# Nanobody variants against a bacterial YbjN domain-containing protein

The target is a bacterial YbjN domain-containing protein.

Target sequence: MVNREDVVNFLHRMDLEFEEVAEGMWTAYPDEQDGGAPLVINHAPPLLVFRLKVLDVPQDQQKCSDLYRALLRANATELVHAAYGLEEDDVILTESLELENLDFNEFQATVDSFQMALATHLDSLAGYRDC

Starting nanobody, numbered sequentially along the chain: QVQLQESGGGLVQAGGSLRLSCAASERLSNIFLIGWYRQAPGKEREFVATILRGGKIYYADSVKGRFTISRDNAKNTVYLQMNSLKPEDTAVYYCAAFVFRGYSGPRYWGQGTQVTVSS

Computed backbone of the complex, before any changes:
Amino acid sequence: MVNREDVVNFLHRMDLEFEEVAEGMWTAYPDEQDGGAPLVINHAPPLLVFRLKVLDVPQDQQKCSDLYRALLRANATELVHAAYGLEEDDVILTESLELENLDFNEFQATVDSFQMALATHLDSLAGYRDC
Amino acid sequence: QVQLQESGGGLVQAGGSLRLSCAASERLSNIFLIGWYRQAPGKEREFVATILRGGKIYYADSVKGRFTISRDNAKNTVYLQMNSLKPEDTAVYYCAAFVFRGYSGPRYWGQGTQVTVSS
Repeated sequence: MVNREDVVNFLHRMDLEFEEVAEGMWTAYPDEQDGGAPLVINHAPPLLVFRLKVLDVPQDQQKCSDLYRALLRANATELVHAAYGLEEDDVILTESLELENLDFNEFQATVDSFQMALATHLDSLAGYRDC
Repeated sequence: QVQLQESGGGLVQAGGSLRLSCAASERLSNIFLIGWYRQAPGKEREFVATILRGGKIYYADSVKGRFTISRDNAKNTVYLQMNSLKPEDTAVYYCAAFVFRGYSGPRYWGQGTQVTVSS
């Protein structure tokens, strides 16, 4: 299985700024913009778990309905890896990879999907941030 | 904070069975991944079995077919049924849970329970 040292090597190869904030847990910034939420990566055998908070769930029910429809559509038609979801009051983007036989290409493709999702969806989701 | 309490460890002869329990202080539906890890003397901690919130289950190759993980959401408890035990299964068994909150998603560990399999 891919271990902690292997994940650190993958992060270095991605040329991302990252920090190990607890044993087997890293934060990285796949986007250069200030104030963006970090991509959180957890080494949780048998999985490597990726999580990024996108926004708070809006309070306005109509905005929530529109948001959920957009997220479900993005999951079905736009994302190659990762999916949008809800966790408590957070809208998140998440993916879990099996550590058995994980290689750099799969790790890179996953991070690239988070970067693409942020680049593609940020403007369309911005209207929901003020709820 | 998630508190985890293991129980059910003990001494058993090879070929015997034990059932471990892990009681969680939080609803299992709020925990992304919960399961069992073990550490034998002088060895690194290793993965044994886990169950995801959605019900998907993983086993280490060394325990497949002998160990069964299960859960009772009403009791916030995860179980490890260990059958056909071998001396190589001797270890401290830890329950661990991964919970994600914001950007800080720490792992929570139990105190561990000793399993000793005699030949």

All the structures and outcomes here are computed predictions, not laboratory measurements.

## The CDR2 and CDR3 loops

We begin with Tyr58Asn/Gly102Gln in the nanobody. Tyr58, in CDR2, rests against the target's Pro46, Leu47 and Glu98, while the backbone of Gly102, in CDR3, hydrogen-bonds to target Arg51.

The variant badly underperforms the starting design in silico, and it has no reliable placement on the target. Losing the broad tyrosine ring is a plausible cause, but either replacement could be responsible. The starting design remains our template, the best design so far, on which the next variant is built.

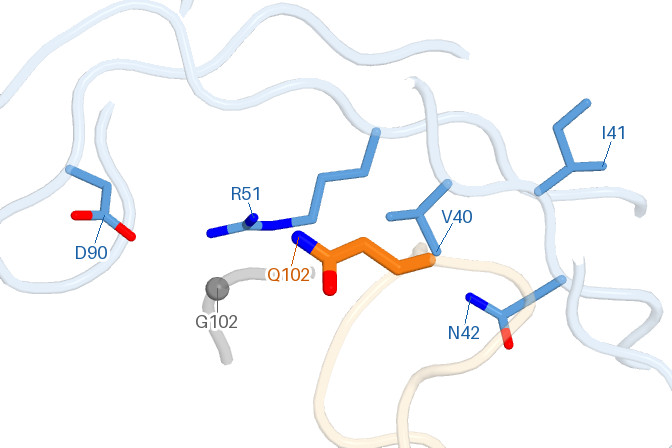
Gly102Gln laid onto the template's pose near target Asn42, Arg51 and Asp90, with the old side chain gray, the new one orange and target residues blue. Dashes in these pictures mark polar contacts in a single prediction; the text counts only contacts that most of the models share.

Next comes Arg53Lys/Pro106Tyr. In CDR2, Arg53 forms a salt bridge with target Glu87; in CDR3, Pro106 just grazes target Met25.

Predicted affinity rises, and this becomes the template. Yet neither new side chain holds a steady contact. Elsewhere the packing shifts, with binder Tyr103 trading target Pro38 for Arg51. The salt bridge appears dispensable, but the contacts do not explain the gain.

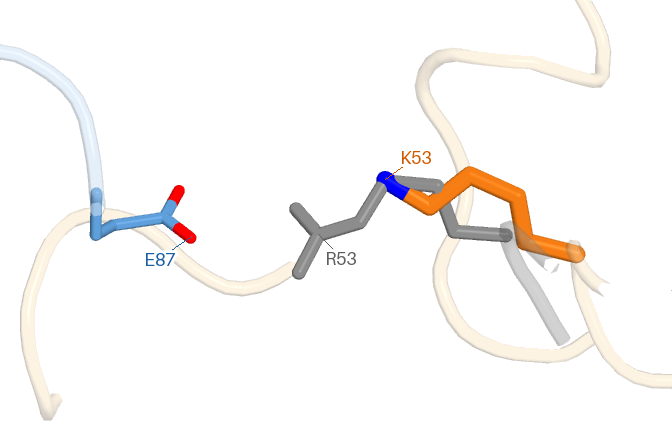
Arg53Lys beside target Glu87.

Now take Arg107Met, in CDR3. In the current template, the arginine hydrogen-bonds to the backbone of target His43.

The variant comes out ahead in the prediction, so we carry it forward. Methionine settles against target Ala44, and framework Phe47 of the binder regains contact with target Pro45, although other contacts lapse, including the bond from binder Gly102 to target Arg51. A flexible nonpolar chain may suit alanine's methyl group better than a charged one does.

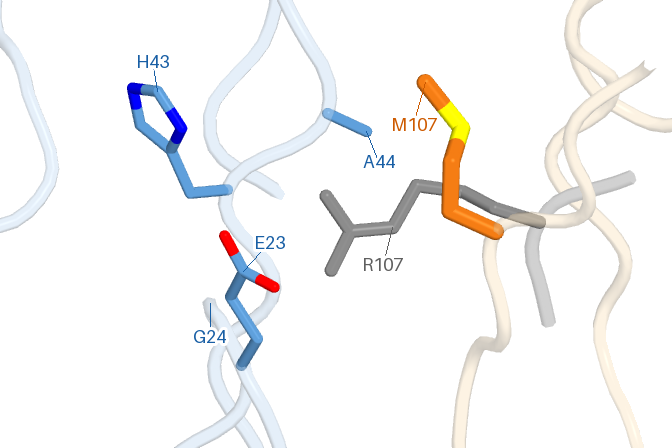
Arg107Met with target Glu23, Gly24, His43 and Ala44.

## Facing the target's Pro46, Leu47 and Val49

Leu52Phe/Phe100Lys changes both loops. The binder's Leu52 leans on target Leu47, and its Phe100 lies across target Val49 and Arg51.

Predicted affinity falls sharply, leaving no trustworthy complex to inspect. Lysine would remove an aromatic surface and bring a positive charge near the target's arginine, while the larger residue at binder position 52 might cause crowding. We cannot separate these effects, and we keep the template.

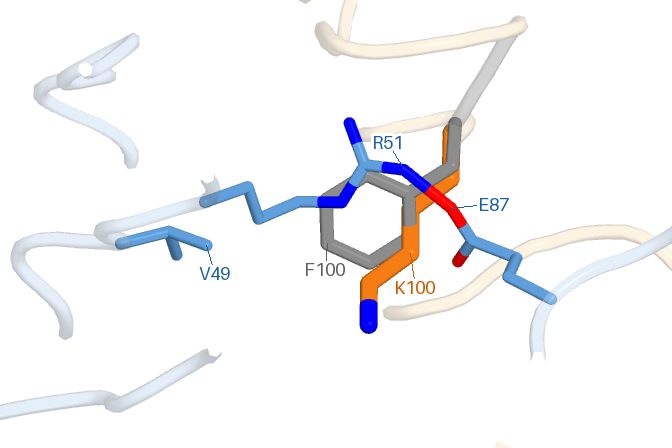
Phe100Lys with target Val49, Arg51 and Glu87.

Consider Thr50Met/Gly105Ile. Thr50, in CDR2, sits against target Pro46, and Gly105, in CDR3, brushes target Met25 and Asn42.

This pair comes out far behind in the prediction and is dropped. Again, no dependable pose emerges. Both replacements add bulk close to the target, so a lack of room at one or both sites is a reasonable guess.

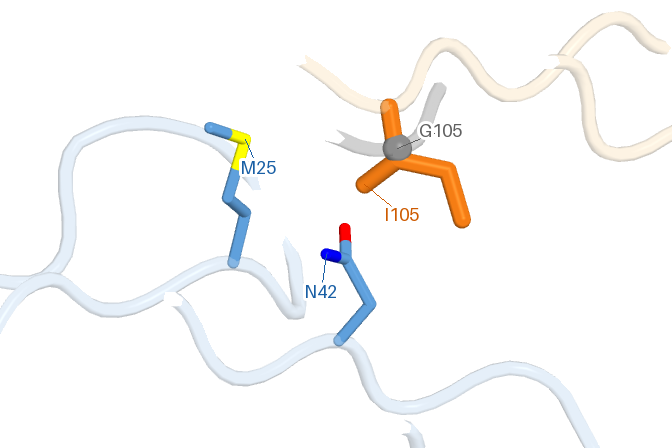
Gly105Ile laid onto the template's pose beside target Met25 and Asn42.

Phe100Leu/Gly105Ser revisits two CDR3 residues: the ring lying on target Val49 and Arg51, and the glycine skirting target Met25 and Asn42.

The modelled interaction gets weaker, so the template stands. Serine hydrogen-bonds to target Asn42, while leucine keeps the contact with Arg51 but loses Val49. Binder Phe32 picks up that valine instead. Perhaps these new contacts cannot repay the loss of the ring, though the serine may carry its own cost.

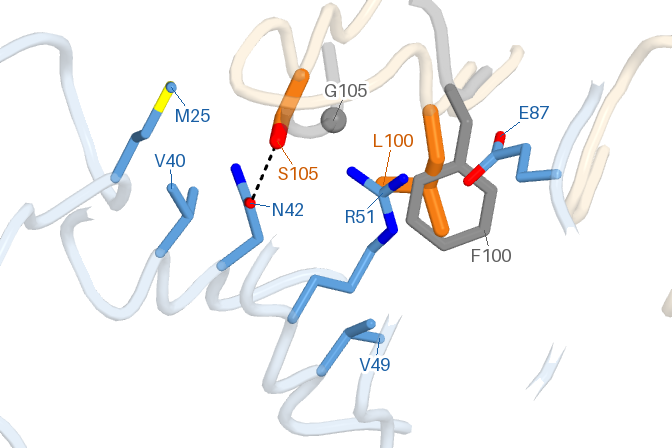
Phe100Leu/Gly105Ser with target Met25, Asn42, Val49 and Arg51.

What about Thr50Phe alone, replacing the threonine that meets target Pro46?

It underperforms heavily in silico, cannot be placed with confidence, and is set aside. This time one position is responsible. Together with the earlier methionine variant, it suggests that the space against this proline accommodates only a compact side chain.

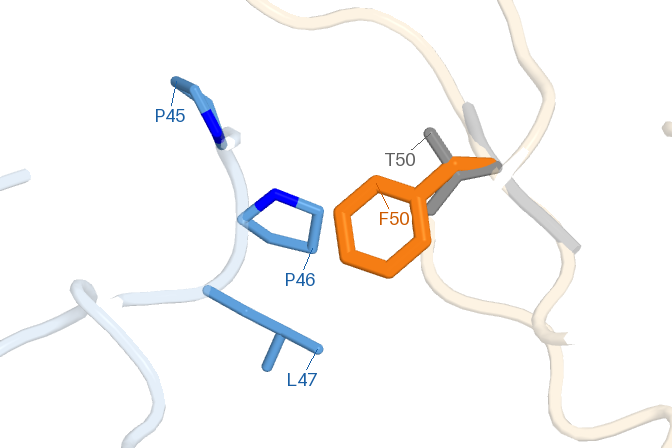
Thr50Phe laid onto the template's pose near target Pro45, Pro46 and Leu47.

Nearby, Leu52Thr puts a smaller, more polar residue where the binder's leucine touches target Leu47.

Predicted affinity is essentially unchanged, and the template keeps its leucine. Threonine makes no lasting contact, while binder Leu33 gains one with target Ala44. The packing at position 52 seems either to contribute little or to be easily compensated.

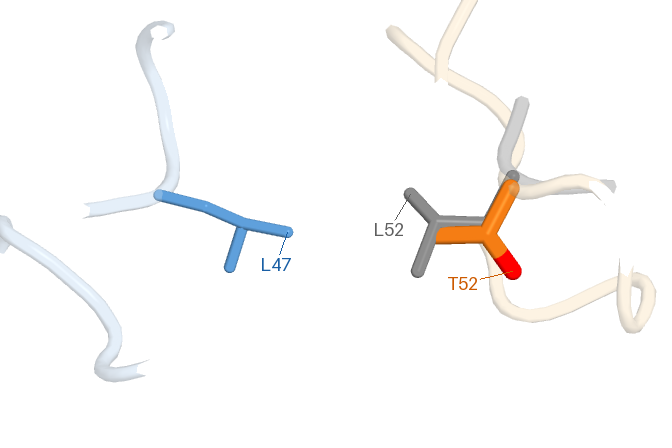
Leu52Thr beside target Leu47.

## Along the target strand from Val40 to Ala44

Back in CDR3, we have Ser104Ile. The serine makes only glancing contact with the target's Met25, Val40 and Asn42.

This variant outperforms the template in silico and takes its place. Isoleucine nestles against target Met25 and Val40, and across the interface binder Tyr58 gains a hydrogen bond to target Glu98. The likely explanation is that a branched hydrocarbon covers a nonpolar patch that the small, polar serine hardly reaches.

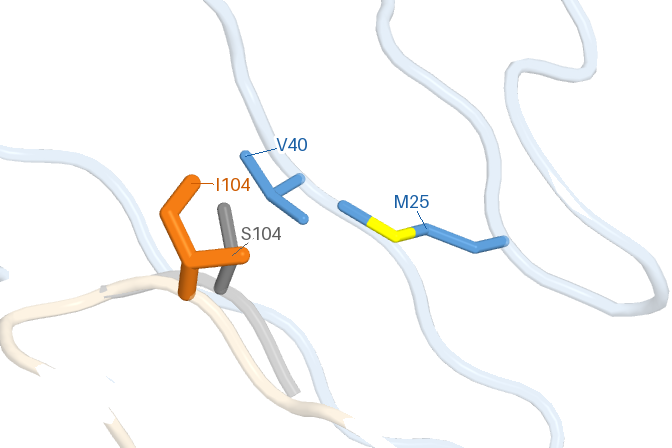
Ser104Ile with target Met25 and Val40.

Phe98Tyr/Met107His stays in the same loop. Phe98 now contacts target Asn42, Ala44 and Val49, while Met107 only skims Ala44.

The pair comes out behind in the prediction and is not kept. Tyrosine hydrogen-bonds to target Asn42 but leaves Val49, and histidine scarcely reaches target His43 and Ala44. The template's backbone hydrogen bond from binder Gly105 to Asn42 also disappears. Added polarity may simply exchange one hydrogen bond for another at the expense of nonpolar packing.

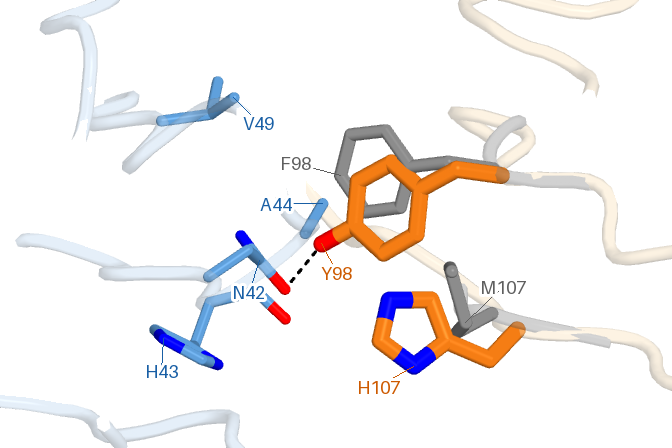
Phe98Tyr/Met107His with target Asn42, His43, Ala44 and Val49.

We move to CDR1 for Leu33Trp. The binder's leucine rests on target Leu47.

The modelled interaction gets much weaker, and leucine stays. Tryptophan lies against target Ala44 instead of Leu47, and binder Gly105 loses its hydrogen bond to target Asn42. The bulky ring probably fits poorly in the leucine's space and disturbs neighbouring CDR3.

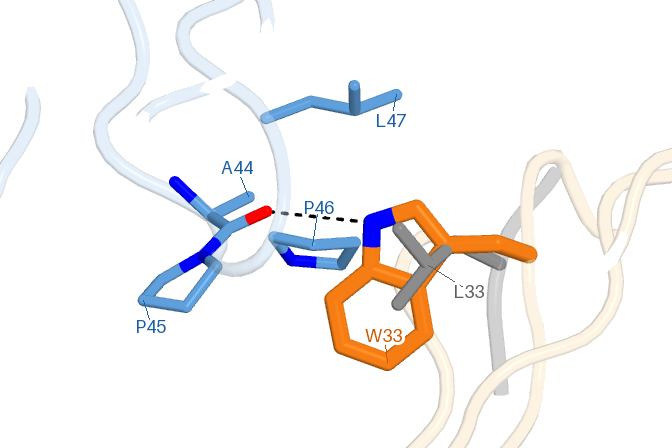
Leu33Trp with target Ala44, Pro45, Pro46 and Leu47.

With Leu52Ile/Phe98Leu, both sites remain hydrophobic. Binder Leu52 touches target Leu47, and binder Phe98 spans target Asn42, Ala44 and Val49.

The prediction puts this variant about level with the template, which we retain. Isoleucine preserves the Leu47 contact. The new leucine holds target Asn42 and Ala44 but releases Val49, which binder Phe32 takes up, while binder Met107 closes in on Ala44. At least in this pairing, position 98 seems not to need an aromatic ring.

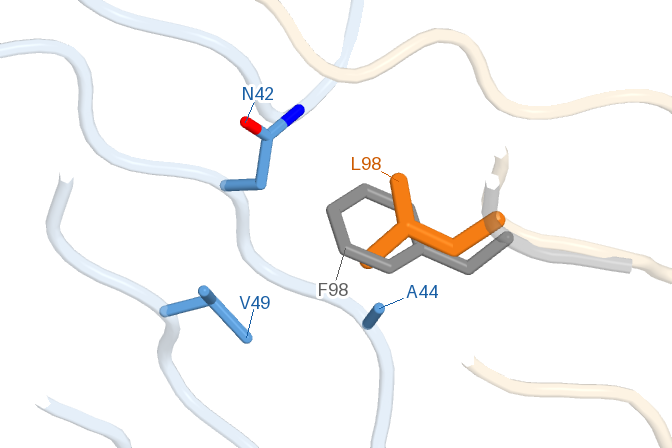
Phe98Leu with target Asn42, Ala44 and Val49.

## Around the target's Glu98 and Leu47

Now look at Lys56Ala/Gly102Ile. Lys56, in CDR2, makes a salt bridge with target Glu98. Gly102 lies at the fringe of target Arg51, Glu87, Glu88 and Asp90.

Predicted affinity falls, and neither replacement goes forward. Alanine has no stable partner, and binder Tyr58 also loses its hydrogen bond to Glu98. Isoleucine gains no real packing among its charged neighbours. Losing the polar links to Glu98 could explain the result, as could placing a greasy side chain where the loop had a flexible glycine.

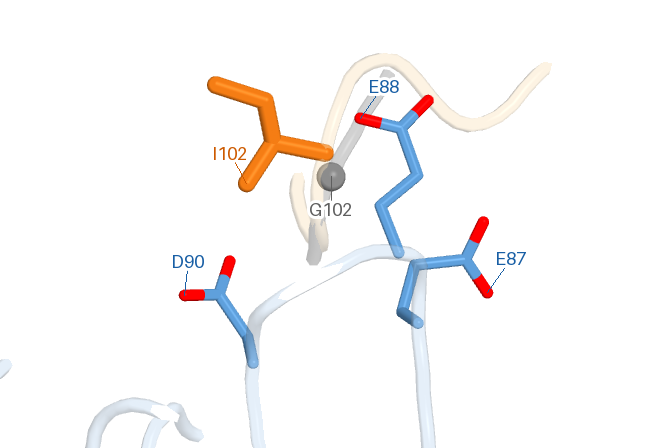
Gly102Ile near target Glu87, Glu88 and Asp90.

Leu33Tyr returns us to the CDR1 leucine that sits on target Leu47.

In silico, it underperforms the template by a wide margin and is discarded. The contacts alone would not tell you so: tyrosine touches target Ala44 and Leu47 and hydrogen-bonds to the backbone of Ala44 and Pro45, although binder Tyr58 loses its bond to target Glu98. Taken with tryptophan, this suggests that a large aromatic residue strains the fit here, even when it adds hydrogen bonds.

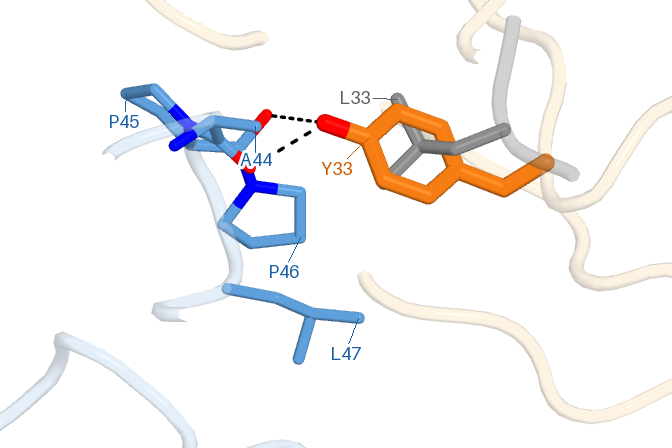
Leu33Tyr with target Ala44, Pro45, Pro46 and Leu47.

Tyr58Trp/Phe100Trp enlarges two binder rings. Tyr58 lies against target Pro46 and Glu98, hydrogen-bonding to the latter, and Phe100 covers target Val49 and Arg51.

Here the modelled interaction weakens, so the template is unchanged. Both tryptophans keep those packing partners, and Trp58 adds target Leu47. However, the hydrogen bond to Glu98 is gone, as is the one between binder Gly105 and target Asn42. Extra ring surface may be a poor trade for well-placed polar contacts.

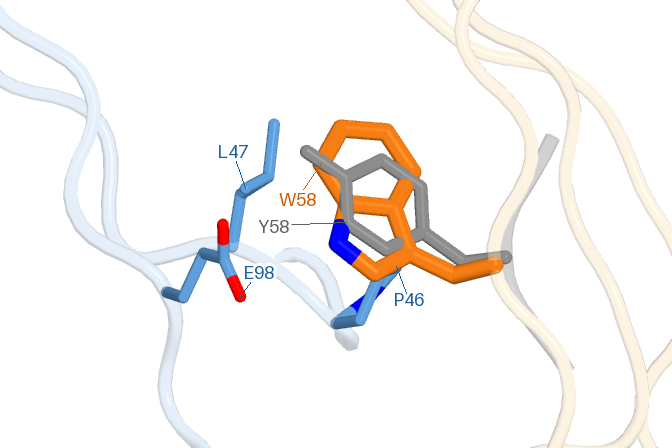
Tyr58Trp with target Pro46, Leu47 and Glu98.

## CDR3 beside the target's Asn42

In Gly105His/Met107Trp, we replace the glycine whose backbone bonds to target Asn42 and the methionine that lightly touches target Ala44.

Predicted affinity falls steeply, and we stay with the template. Histidine contacts target Met25, Val40, Asn42 and Arg51, with a hydrogen bond to Asn42, and tryptophan rests on Ala44. But binder Leu33 comes off target Leu47, and binder Phe98 off target Val49. The added bulk may prop the surfaces apart, although we cannot assign that to either residue alone.

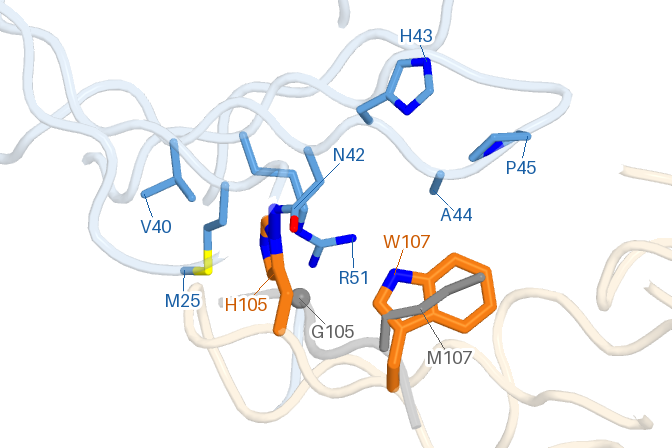
Gly105His/Met107Trp with target Met25, Val40, Asn42, Ala44 and Arg51.

Phe98Asn puts a small amide in place of the ring that meets target Asn42, Ala44 and Val49.

The variant comes out far behind in the prediction and is not adopted. Asparagine hydrogen-bonds to Asn42 and still touches Ala44, but it loses Val49, and binder Tyr58 loses its bond to target Glu98. The tolerated leucine variant also gives up Val49, so the likelier problem is the loss of hydrophobic character at this position.

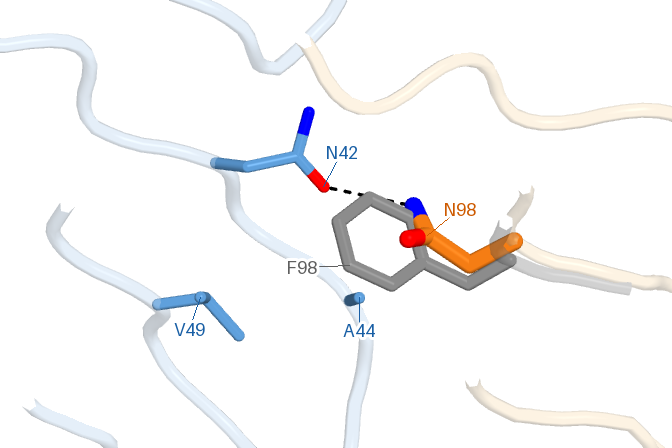
Phe98Asn with target Asn42, Ala44 and Val49.

## The whole interface

The best design overall is the template carrying Arg53Lys/Ser104Ile/Pro106Tyr/Arg107Met. It far outperforms the starting nanobody in silico, and its interface is predicted with confidence.

Final sequence: QVQLQESGGGLVQAGGSLRLSCAASERLSNIFLIGWYRQAPGKEREFVATILKGGKIYYADSVKGRFTISRDNAKNTVYLQMNSLKPEDTAVYYCAAFVFRGYIGYMYWGQGTQVTVSS

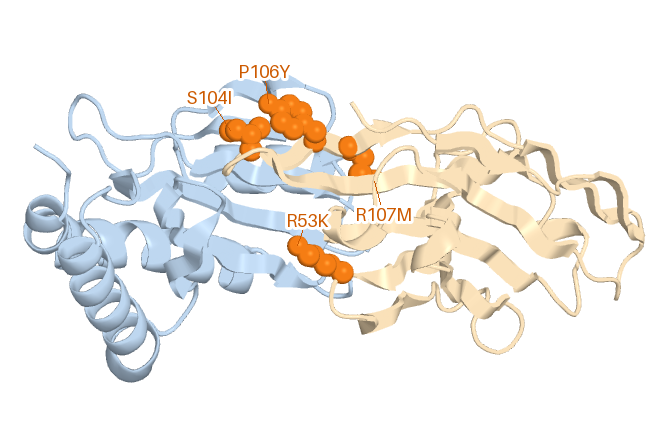
The final complex, with the target pale blue, the binder pale orange and the side chains that differ from the start as orange spheres.

So what does this target want? The predictions favor a close fit around its Pro45, Pro46 and Leu47, supplied by the binder's framework Tyr37 and Phe47 together with Leu33, Thr50 and Tyr58. Keep position 33 aliphatic and position 50 compact, avoiding aromatic rings at both. Position 52 is more forgiving, accepting threonine or isoleucine. The favored designs also keep binder Lys56 and Tyr58 as polar partners for target Glu98, though that evidence comes from paired replacements.

In the binder's CDR3, the predictions favor nonpolar side chains against the target's strands: phenylalanine or perhaps leucine at 98, isoleucine at 104, and methionine over arginine at 107. Binder Tyr103 adds packing on target Val40, Arg51, Leu52 and Lys53. Phenylalanine at 100 and glycines at 102 and 105 look safest, though none is replaced on its own. Avoid a small polar residue at 98, and be wary of adding bulk or hydrogen bonds at the cost of the existing fit, because new contacts often accompany a lower predicted affinity here.